The binder covers a surface of an N-acetyltransferase domain-containing protein that has a cleft lined by strands and loops and, beside it, an exposed patch formed by a short helix and neighboring loops. In the starting model, the 86-residue minibinder lays its arginine-rich N-terminal tail along the cleft and rests its first and third helices on the patch.

Target sequence: MNQLKDQIKHGTWAELKDDAMFIREQVFIGEQSIAPADEWDEQDPISLHFVIYQEGQAIATARLLNDNSVGRVAVLKAYRGQGLGQLIMQSIIEKAQQEKRTELHLSAQVHALEFYRALGFEQQGEVYLDCNIPHIDMNLTL

Starting binder sequence: MARGPRRRRRSRGFSRREEREKTAFGQALLELMERYPGDPEAIAREFLRMLAESGASEEVIEQMIWLLAQYLEIQGARALMARFAR

Folding the sequences together gives this model.
Amino acid sequence: MNQLKDQIKHGTWAELKDDAMFIREQVFIGEQSIAPADEWDEQDPISLHFVIYQEGQAIATARLLNDNSVGRVAVLKAYRGQGLGQLIMQSIIEKAQQEKRTELHLSAQVHALEFYRALGFEQQGEVYLDCNIPHIDMNLTL
Amino acid sequence: MARGPRRRRRSRGFSRREEREKTAFGQALLELMERYPGDPEAIAREFLRMLAESGASEEVIEQMIWLLAQYLEIQGARALMARFAR
Repeated sequence: MNQLKDQIKHGTWAELKDDAMFIREQVFIGEQSIAPADEWDEQDPISLHFVIYQEGQAIATARLLNDNSVGRVAVLKAYRGQGLGQLIMQSIIEKAQQEKRTELHLSAQVHALEFYRALGFEQQGEVYLDCNIPHIDMNLTL
Repeated sequence: MARGPRRRRRSRGFSRREEREKTAFGQALLELMERYPGDPEAIAREFLRMLAESGASEEVIEQMIWLLAQYLEIQGARALMARFAR
């Protein structure tokens, strides 16, 4: 069934950076007060990026690294509560399976633990701070 | 919601004690999720009680209330914050 209003793309940083940066600036730098020097790193140019569009507007993003880590998962505030986080994570899982990856891992903000558990991720290790926000590592076996 | 692996480092705006307090509150939130599965109202009530009884600085408490609000937003339970905002 076609979803006429939602489109998801994956691609390189060169293809998607303006749209991914737009979302991450608002969510991580603006909303979560993360310093720009901490948000932008050298992994972006070598990552597979995912962006969801609604009516031509970029509204959610994430990245998948060659070491199987998932990060920078963000949904614009006005578009939360519509299952977009689940949609982008399911697309990442599908792509990882197509590439025959054996696992995914991520550093979850603790307030999102139940969201990632519903996707099959399991917590590992102890809570720690990252940019002043409590986090826990999580892993999904594929 | 996820940032990827990151080296632990001390924040310039908070003491080592305050960093330990925030880590402990993060752990407490996880334990409440285990204790009250599927019950964001009970989780919010108990977390706020722990903050009120903690003796933590105003800055730490404000950040942890913000953390709870983020949790409730993901649960689709934002209205609960209005009930506990006083």

All structures and outcomes here are computed predictions, and binding has not been measured. Each mutant is made from the working design, the best so far, and compared with it. Substitutions are always in the binder.

## Mutant 1: F14M

F14M replaces a loop phenylalanine that lies against target N132. The calculation is indifferent, and the starting design remains the working design. Methionine keeps that contact, so the ring appears unnecessary. The salt bridge from binder R6 to target D130 and the hydrogen bond from binder S11 to target N132 disappear without evident cost.

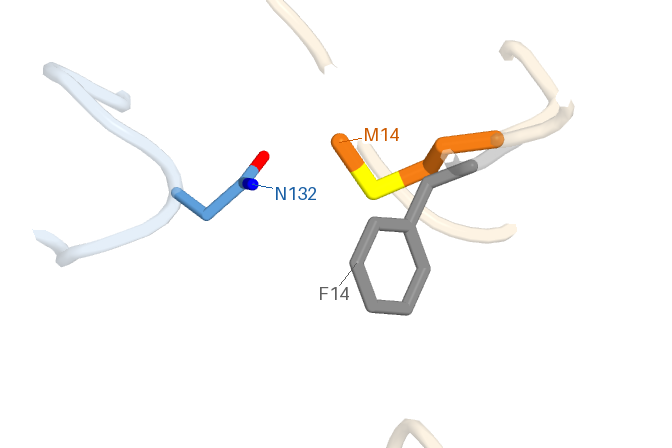
F14M beside target N132, with the old side chain gray, the new one orange and the target blue. Here and below, any dashes link polar atoms that lie close in one sampled model; only those that persist from model to model count as bonds in the text.

## Mutant 2: R3M and Q70N

R3M changes a tail arginine that touches target F28, I34 and R72 and forms a salt bridge with E39, while Q70N shortens a third-helix residue resting on target H111. The pair is neither favored nor disfavored, and is not kept. N70 still reaches H111, but M3 has no stable partner, and binder M1 loses its backbone hydrogen bonds. The contacts do not explain why these losses cost so little.

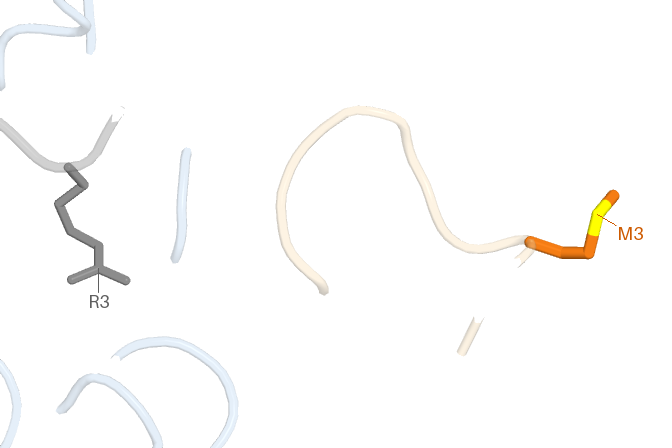
R3M, with no target residue near enough to draw.

## Mutant 3: M1E and Q75G

M1E alters the first residue, which nestles against target A112, F115 and Y116 and makes backbone hydrogen bonds with V73 and Q109. Q75G removes a third-helix side chain that hydrogen-bonds to target E114. The calculation disfavors this mutant. Neither new residue holds a contact, the binder shifts, and its A2 loses backbone bonds to target R72 and V73. A charge in a hydrophobic site or a helix-weakening glycine could each be responsible.

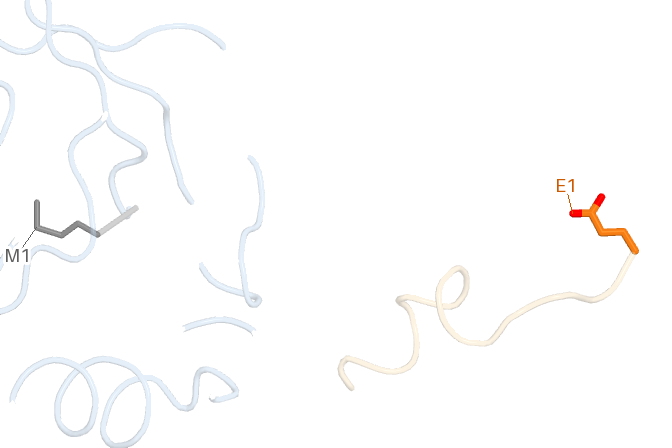
M1E, with no target residue within drawing range.

## Mutant 4: R3Y and F14H

R3Y replaces the arginine paired with target E39, and F14H the ring beside target N132. The result is neutral, leaving the working design unchanged. Y3 lies against target F28, I34 and R72, hydrogen-bonds to E39 and preserves the backbone bonds, while H14 only grazes N132. Tyrosine plausibly stands in for arginine by offering a broad surface with a polar tip.

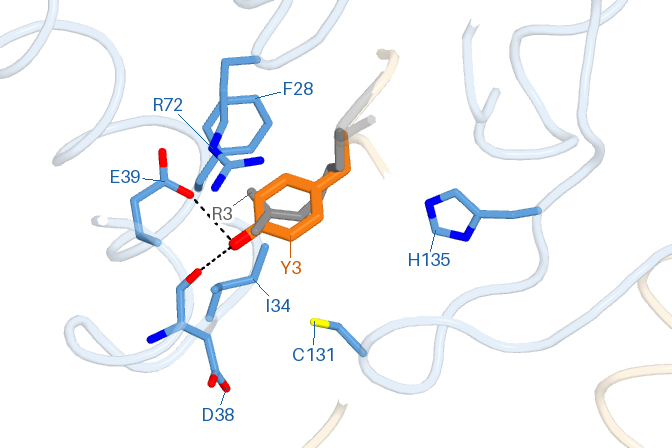
R3Y among target F28, I34, D38, E39 and R72.

## Mutant 5: L67Y

L67Y enlarges a third-helix leucine seated against target V110, H111 and P134. It is strongly disfavored by the calculation. Tyrosine keeps H111 and P134 and reaches I133, but both it and binder L30 lose touch with target V110. The rigid ring is probably too bulky for this spot and disturbs how both helices sit.

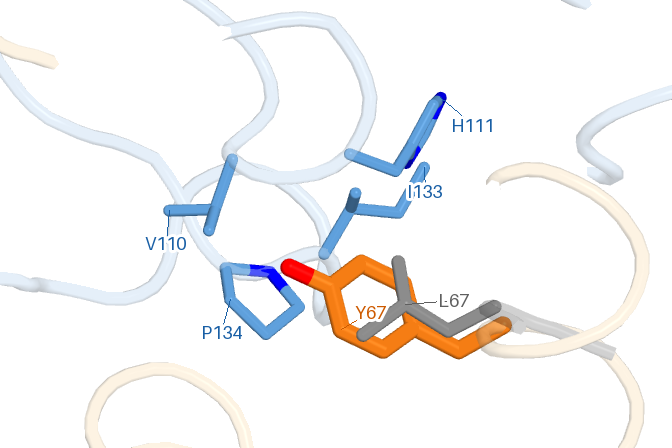
L67Y against target V110, H111, I133 and P134.

## Mutant 6: M1G and G26A

M1G strips the side chain from the residue touching target A112, F115 and Y116. G26A adds a methyl group in the first helix, where glycine skims target V110, V127 and P134. Together they are disfavored. A26 meets P134, but G1 has no lasting contact and binder R3 loses its backbone bond to target S107. A loosened tail is a likely cause, although crowding by the alanine cannot be excluded.

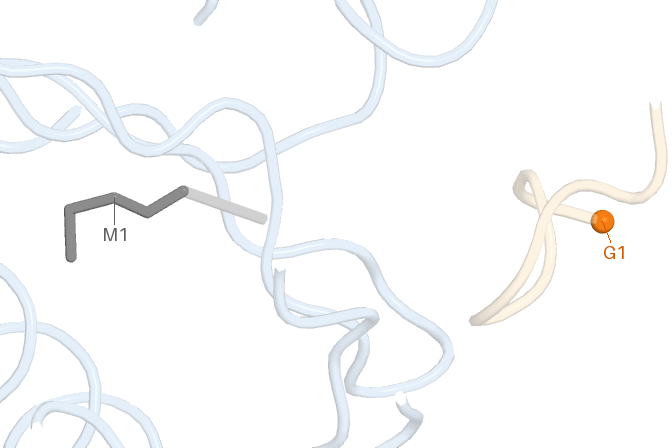
M1G, with no target residue close enough to show.

## Mutant 7: Q27F

Q27F puts an aromatic ring in place of a first-helix glutamine that leans on target V127. The calculation disfavors it by a wide margin. The binder can no longer be placed reliably, so there are no new contacts to interpret. One possibility is that this edge of the interface, near the target's acidic E126, suits a flexible polar residue better than a large hydrophobic one.

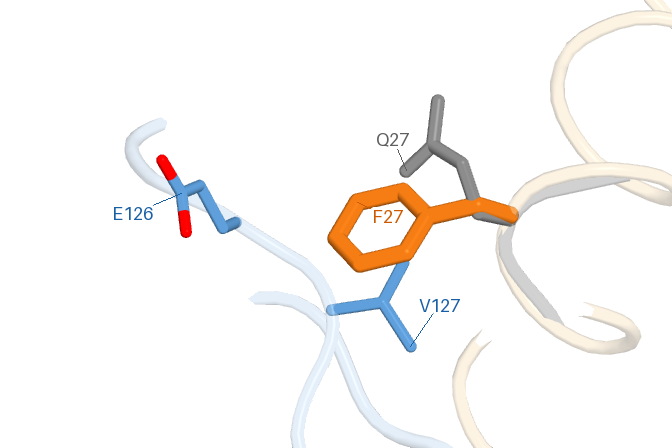
Q27F overlaid on the earlier design's pose, near target E126 and V127.

## Mutant 8: S11P and F14L

S11P and F14L change loop residues that both meet target N132, the serine through a hydrogen bond. The calculation shows no preference, and neither is retained. P11 touches target L129 and N132, and L14 stays on N132. Added nonpolar contact may offset the hydrogen bonds to N132 lost from binder S11 and K22.

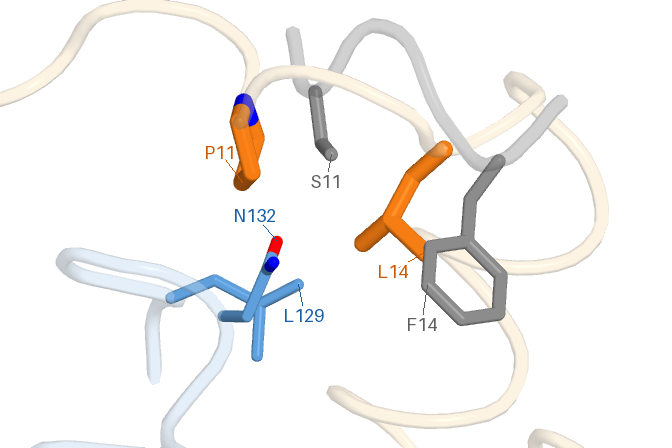
S11P and F14L beside target L129 and N132.

## Mutant 9: R78M

R78M replaces a third-helix arginine that has no consistent contact with the target. This substitution is favored by the calculation and enters the working design. Methionine settles against E114 and F115 on the target's short helix. Its flexible, nonpolar chain probably covers the phenylalanine ring and the glutamate's carbon stem more readily than arginine, whose charged tip prefers water.

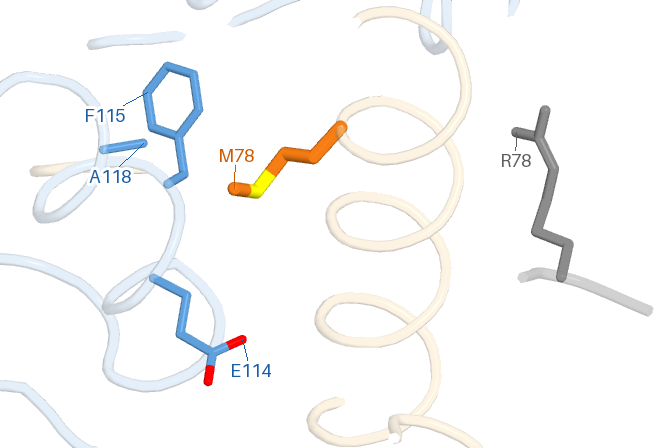
R78M next to target E114, F115 and A118.

## Mutant 10: M64V and W66T

M64V and W66T shrink two third-helix residues, the methionine touching target P134 and the tryptophan spanning target Q32, H111 and I133. The mutant is disfavored. Neither smaller residue stays in contact, and binder L67 comes away from P134, though binder Q70 gains a hydrogen bond to H111. Lost reach is the likely problem, perhaps compounded by the poor fit of beta-branched residues in helices. The two effects cannot be assigned to either substitution alone.

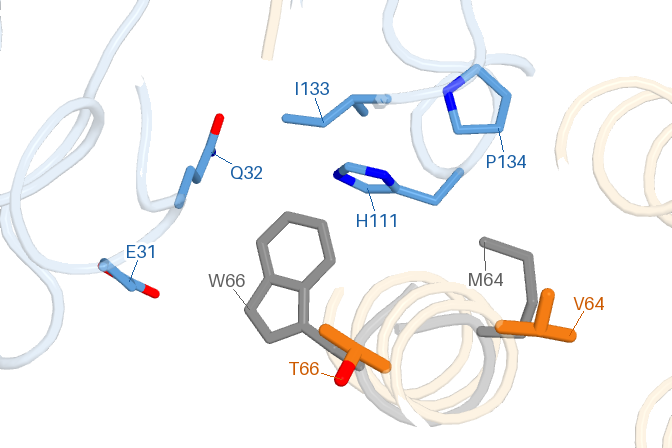
M64V and W66T near target Q32, H111, I133 and P134.

## Mutant 11: A2S

A2S adds a hydroxyl to a tail alanine that touches target L106 and Y116 and pairs its backbone with R72 and V73. It makes no appreciable difference, so alanine stays. Serine preserves the pairing, trades L106 for side-chain contact with V73, and hydrogen-bonds to the backbone of target S107. That bond may only repay the cost of taking the hydroxyl out of water.

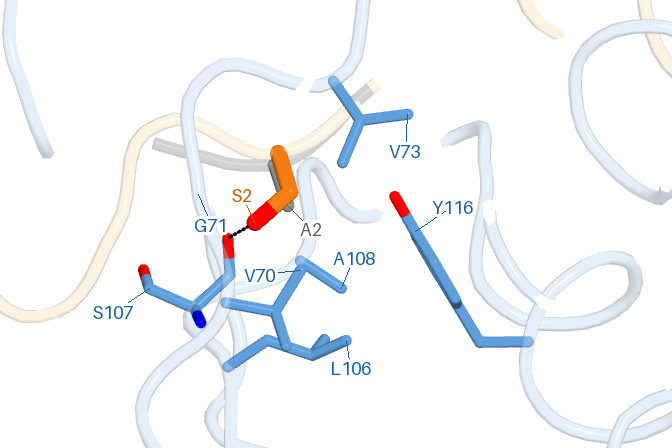
A2S among target V73, L106, S107 and Y116.

## Mutant 12: P5T

P5T exchanges a tail proline resting on target S69. The calculation rates the two alike, and proline is retained. Threonine merely brushes target S107, which suggests that neither the proline's rigidity nor its contact contributes much.

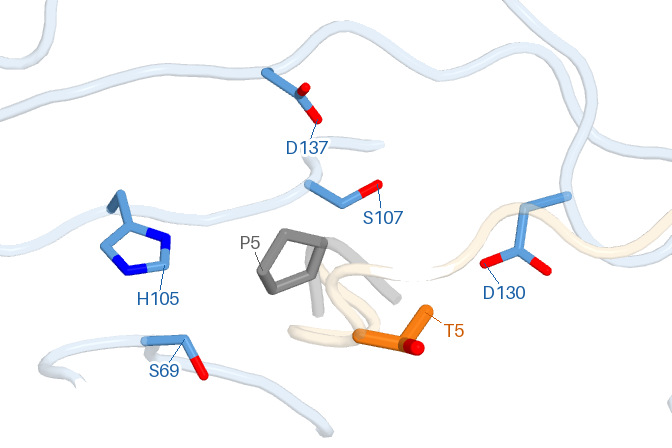
P5T near target S69, H105 and S107.

## Mutant 13: E73Q and M78R

E73Q neutralizes a third-helix glutamate paired with target R80, and M78R restores arginine where methionine covers target E114 and F115. The combination is disfavored by the calculation. Q73 makes only glancing contact with target K77 and R80, while R78 now forms a salt bridge with E114. Given mutant 9, losing the methionine could account for the result, leaving the cost of E73Q uncertain.

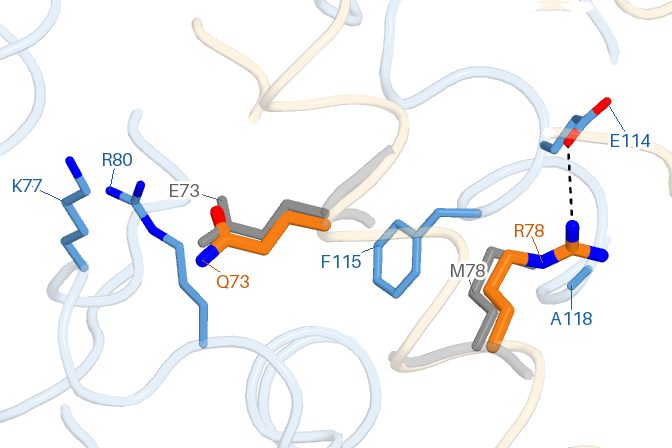
E73Q and M78R with target K77, R80, E114 and F115.

## Mutant 14: L67M and M81Q

L67M changes the leucine on target V110, H111 and P134, and M81Q changes a methionine farther along the third helix that touches target G83. The calculation favors the pair, and both join M78 in the working design.

M67 keeps H111 and P134, while target V110 is now met by binder L29 and M33 instead of L30 and residue 67. Q81 stays against G83 and hydrogen-bonds to its backbone. An unbranched chain at 67 may let the helices settle, and an amide suits exposed backbone, but either substitution could be the source of the gain.

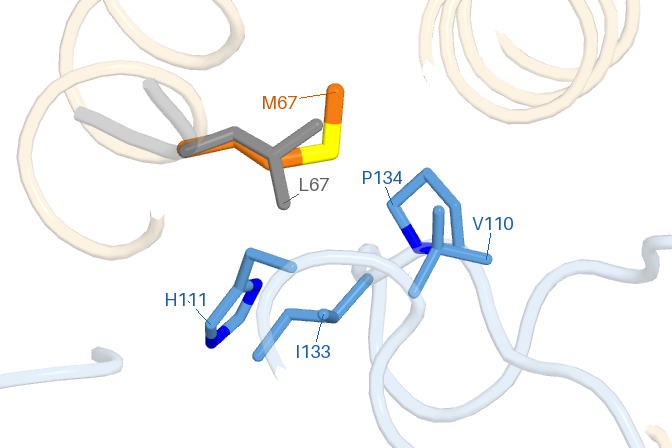
L67M beside target V110, H111, I133 and P134.

## Mutant 15: I74H

I74H replaces a third-helix isoleucine lying on target H111 and A112. Histidine is disfavored here. It touches the same residues, so the contacts alone offer no explanation. A flat, polar ring may be less comfortable than an aliphatic side chain when pressed against this surface.

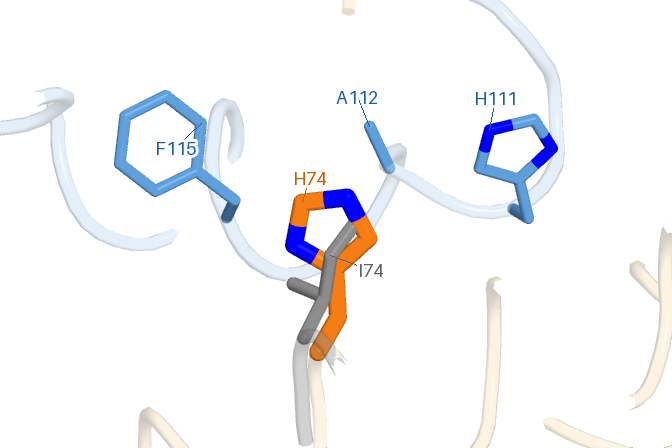
I74H near target H111, A112 and F115.

## Mutant 16: R6A

R6A truncates a tail arginine that, in the working design, touches target Y128 and forms a salt bridge with D137. The prediction is essentially unchanged, and arginine stays. Alanine holds no contact, and binder Q81 no longer sits snugly on target G83. The arginine paired with target D130 in the starting design, and such a wandering salt bridge probably adds little.

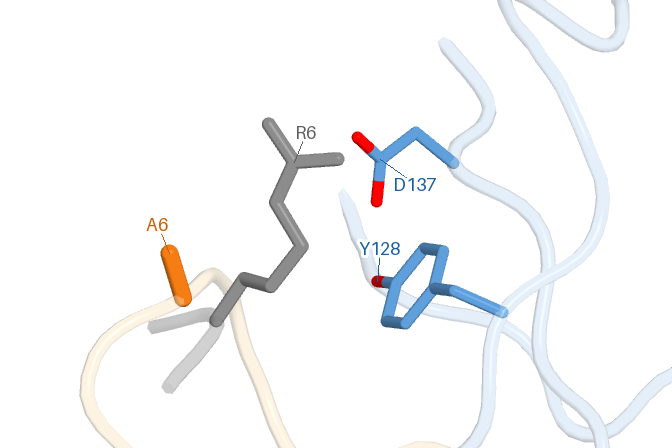
R6A with target Y128 and D137.

## Mutant 17: R9Y and R12Y

R9Y and R12Y replace tail arginines, of which R9 now has no regular partner and R12 just reaches target N132. Neither favored nor disfavored, the mutant is set aside. Y9 remains free, but Y12 lies against target I34, A35, C131 and N132, hydrogen-bonding to D38 and the A35 backbone. Why these extra contacts bring no gain is unclear.

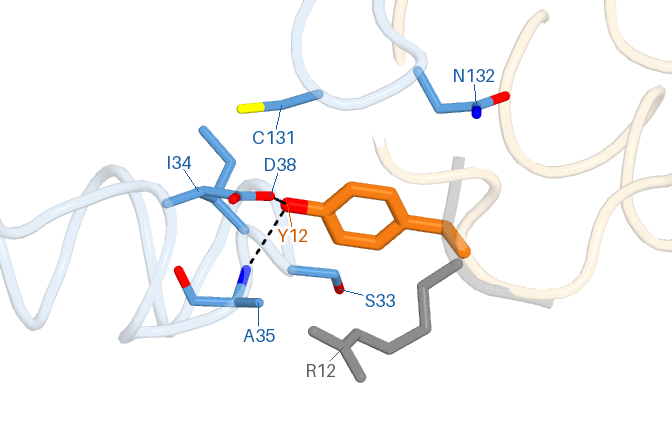
R12Y among target I34, A35, D38, C131 and N132.

## Mutant 18: R3F

R3F removes the arginine that bridges to target E39 and touches F28, I34, R72 and H135. The calculation treats this as an even trade, and the working design stands. The binder shifts, and phenylalanine finds no stable contact. With methionine and tyrosine also tolerated, R3 seems less important than it looks, perhaps because repulsion from target R72 offsets its salt bridge.

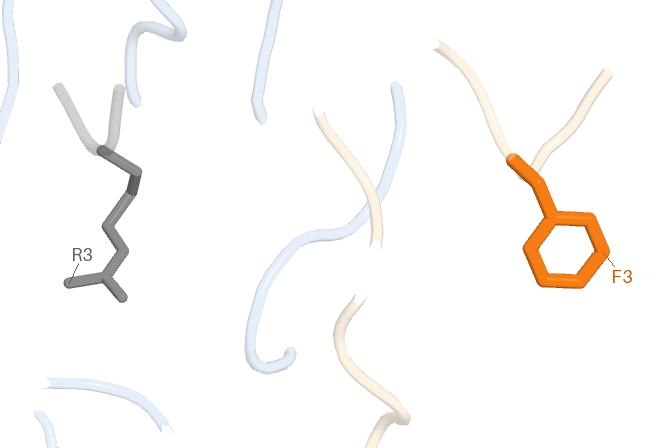
R3F, with no target residue near enough to appear.

## Mutant 19: E73Q and M78E

E73Q removes the charge facing target R80, and M78E puts an acid in place of the methionine on target E114 and F115. The calculation disfavors them together. Q73 scarcely reaches R80, and E78 hydrogen-bonds to the F115 backbone but sits near the like-charged E114. Repulsion and lost nonpolar contact are plausible causes, as is the missing salt bridge, since E73Q is never tested alone.

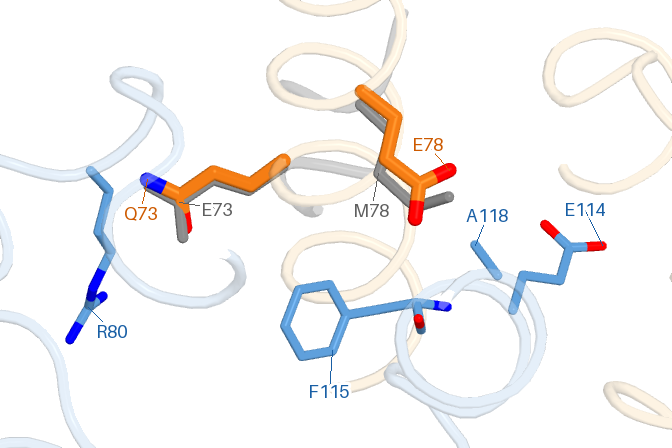
E73Q and M78E with target R80, E114, F115 and A118.

## What the predictions favor

The best design is mutant 14, which carries L67M, R78M and M81Q. The calculation strongly favors it over the start and models its interface with confidence.

Final binder sequence: MARGPRRRRRSRGFSRREEREKTAFGQALLELMERYPGDPEAIAREFLRMLAESGASEEVIEQMIWMLAQYLEIQGAMALQARFAR

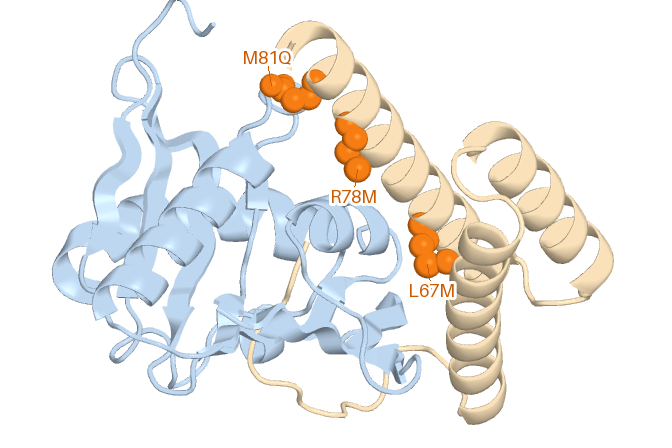
The final complex, with the target pale blue, the binder pale orange and the side chains of L67M, R78M and M81Q as orange spheres.

The predictions favor a binder whose third helix covers the target from V110 to F115, along with I133 and P134, using mostly nonpolar side chains. Methionine at binder position 78 has the clearest support, and isoleucine is preferred to histidine at 74. Evidence from paired substitutions supports flexible M67 with hydrogen-bonding Q81, the large side chains of M64 and W66, and, less certainly, an acid at 73 opposite target R80.

In the binder's tail, methionine appears worth keeping at position 1, although it is only replaced alongside other changes. Alanine and serine both suit position 2, while positions 3, 5, 6, 9, 11, 12 and 14 accept the substitutions tried without predicted benefit. The predictions argue most strongly against tyrosine at 67 and phenylalanine at 27, and they also discourage a charge at 78 or shortening 64 and 66 together.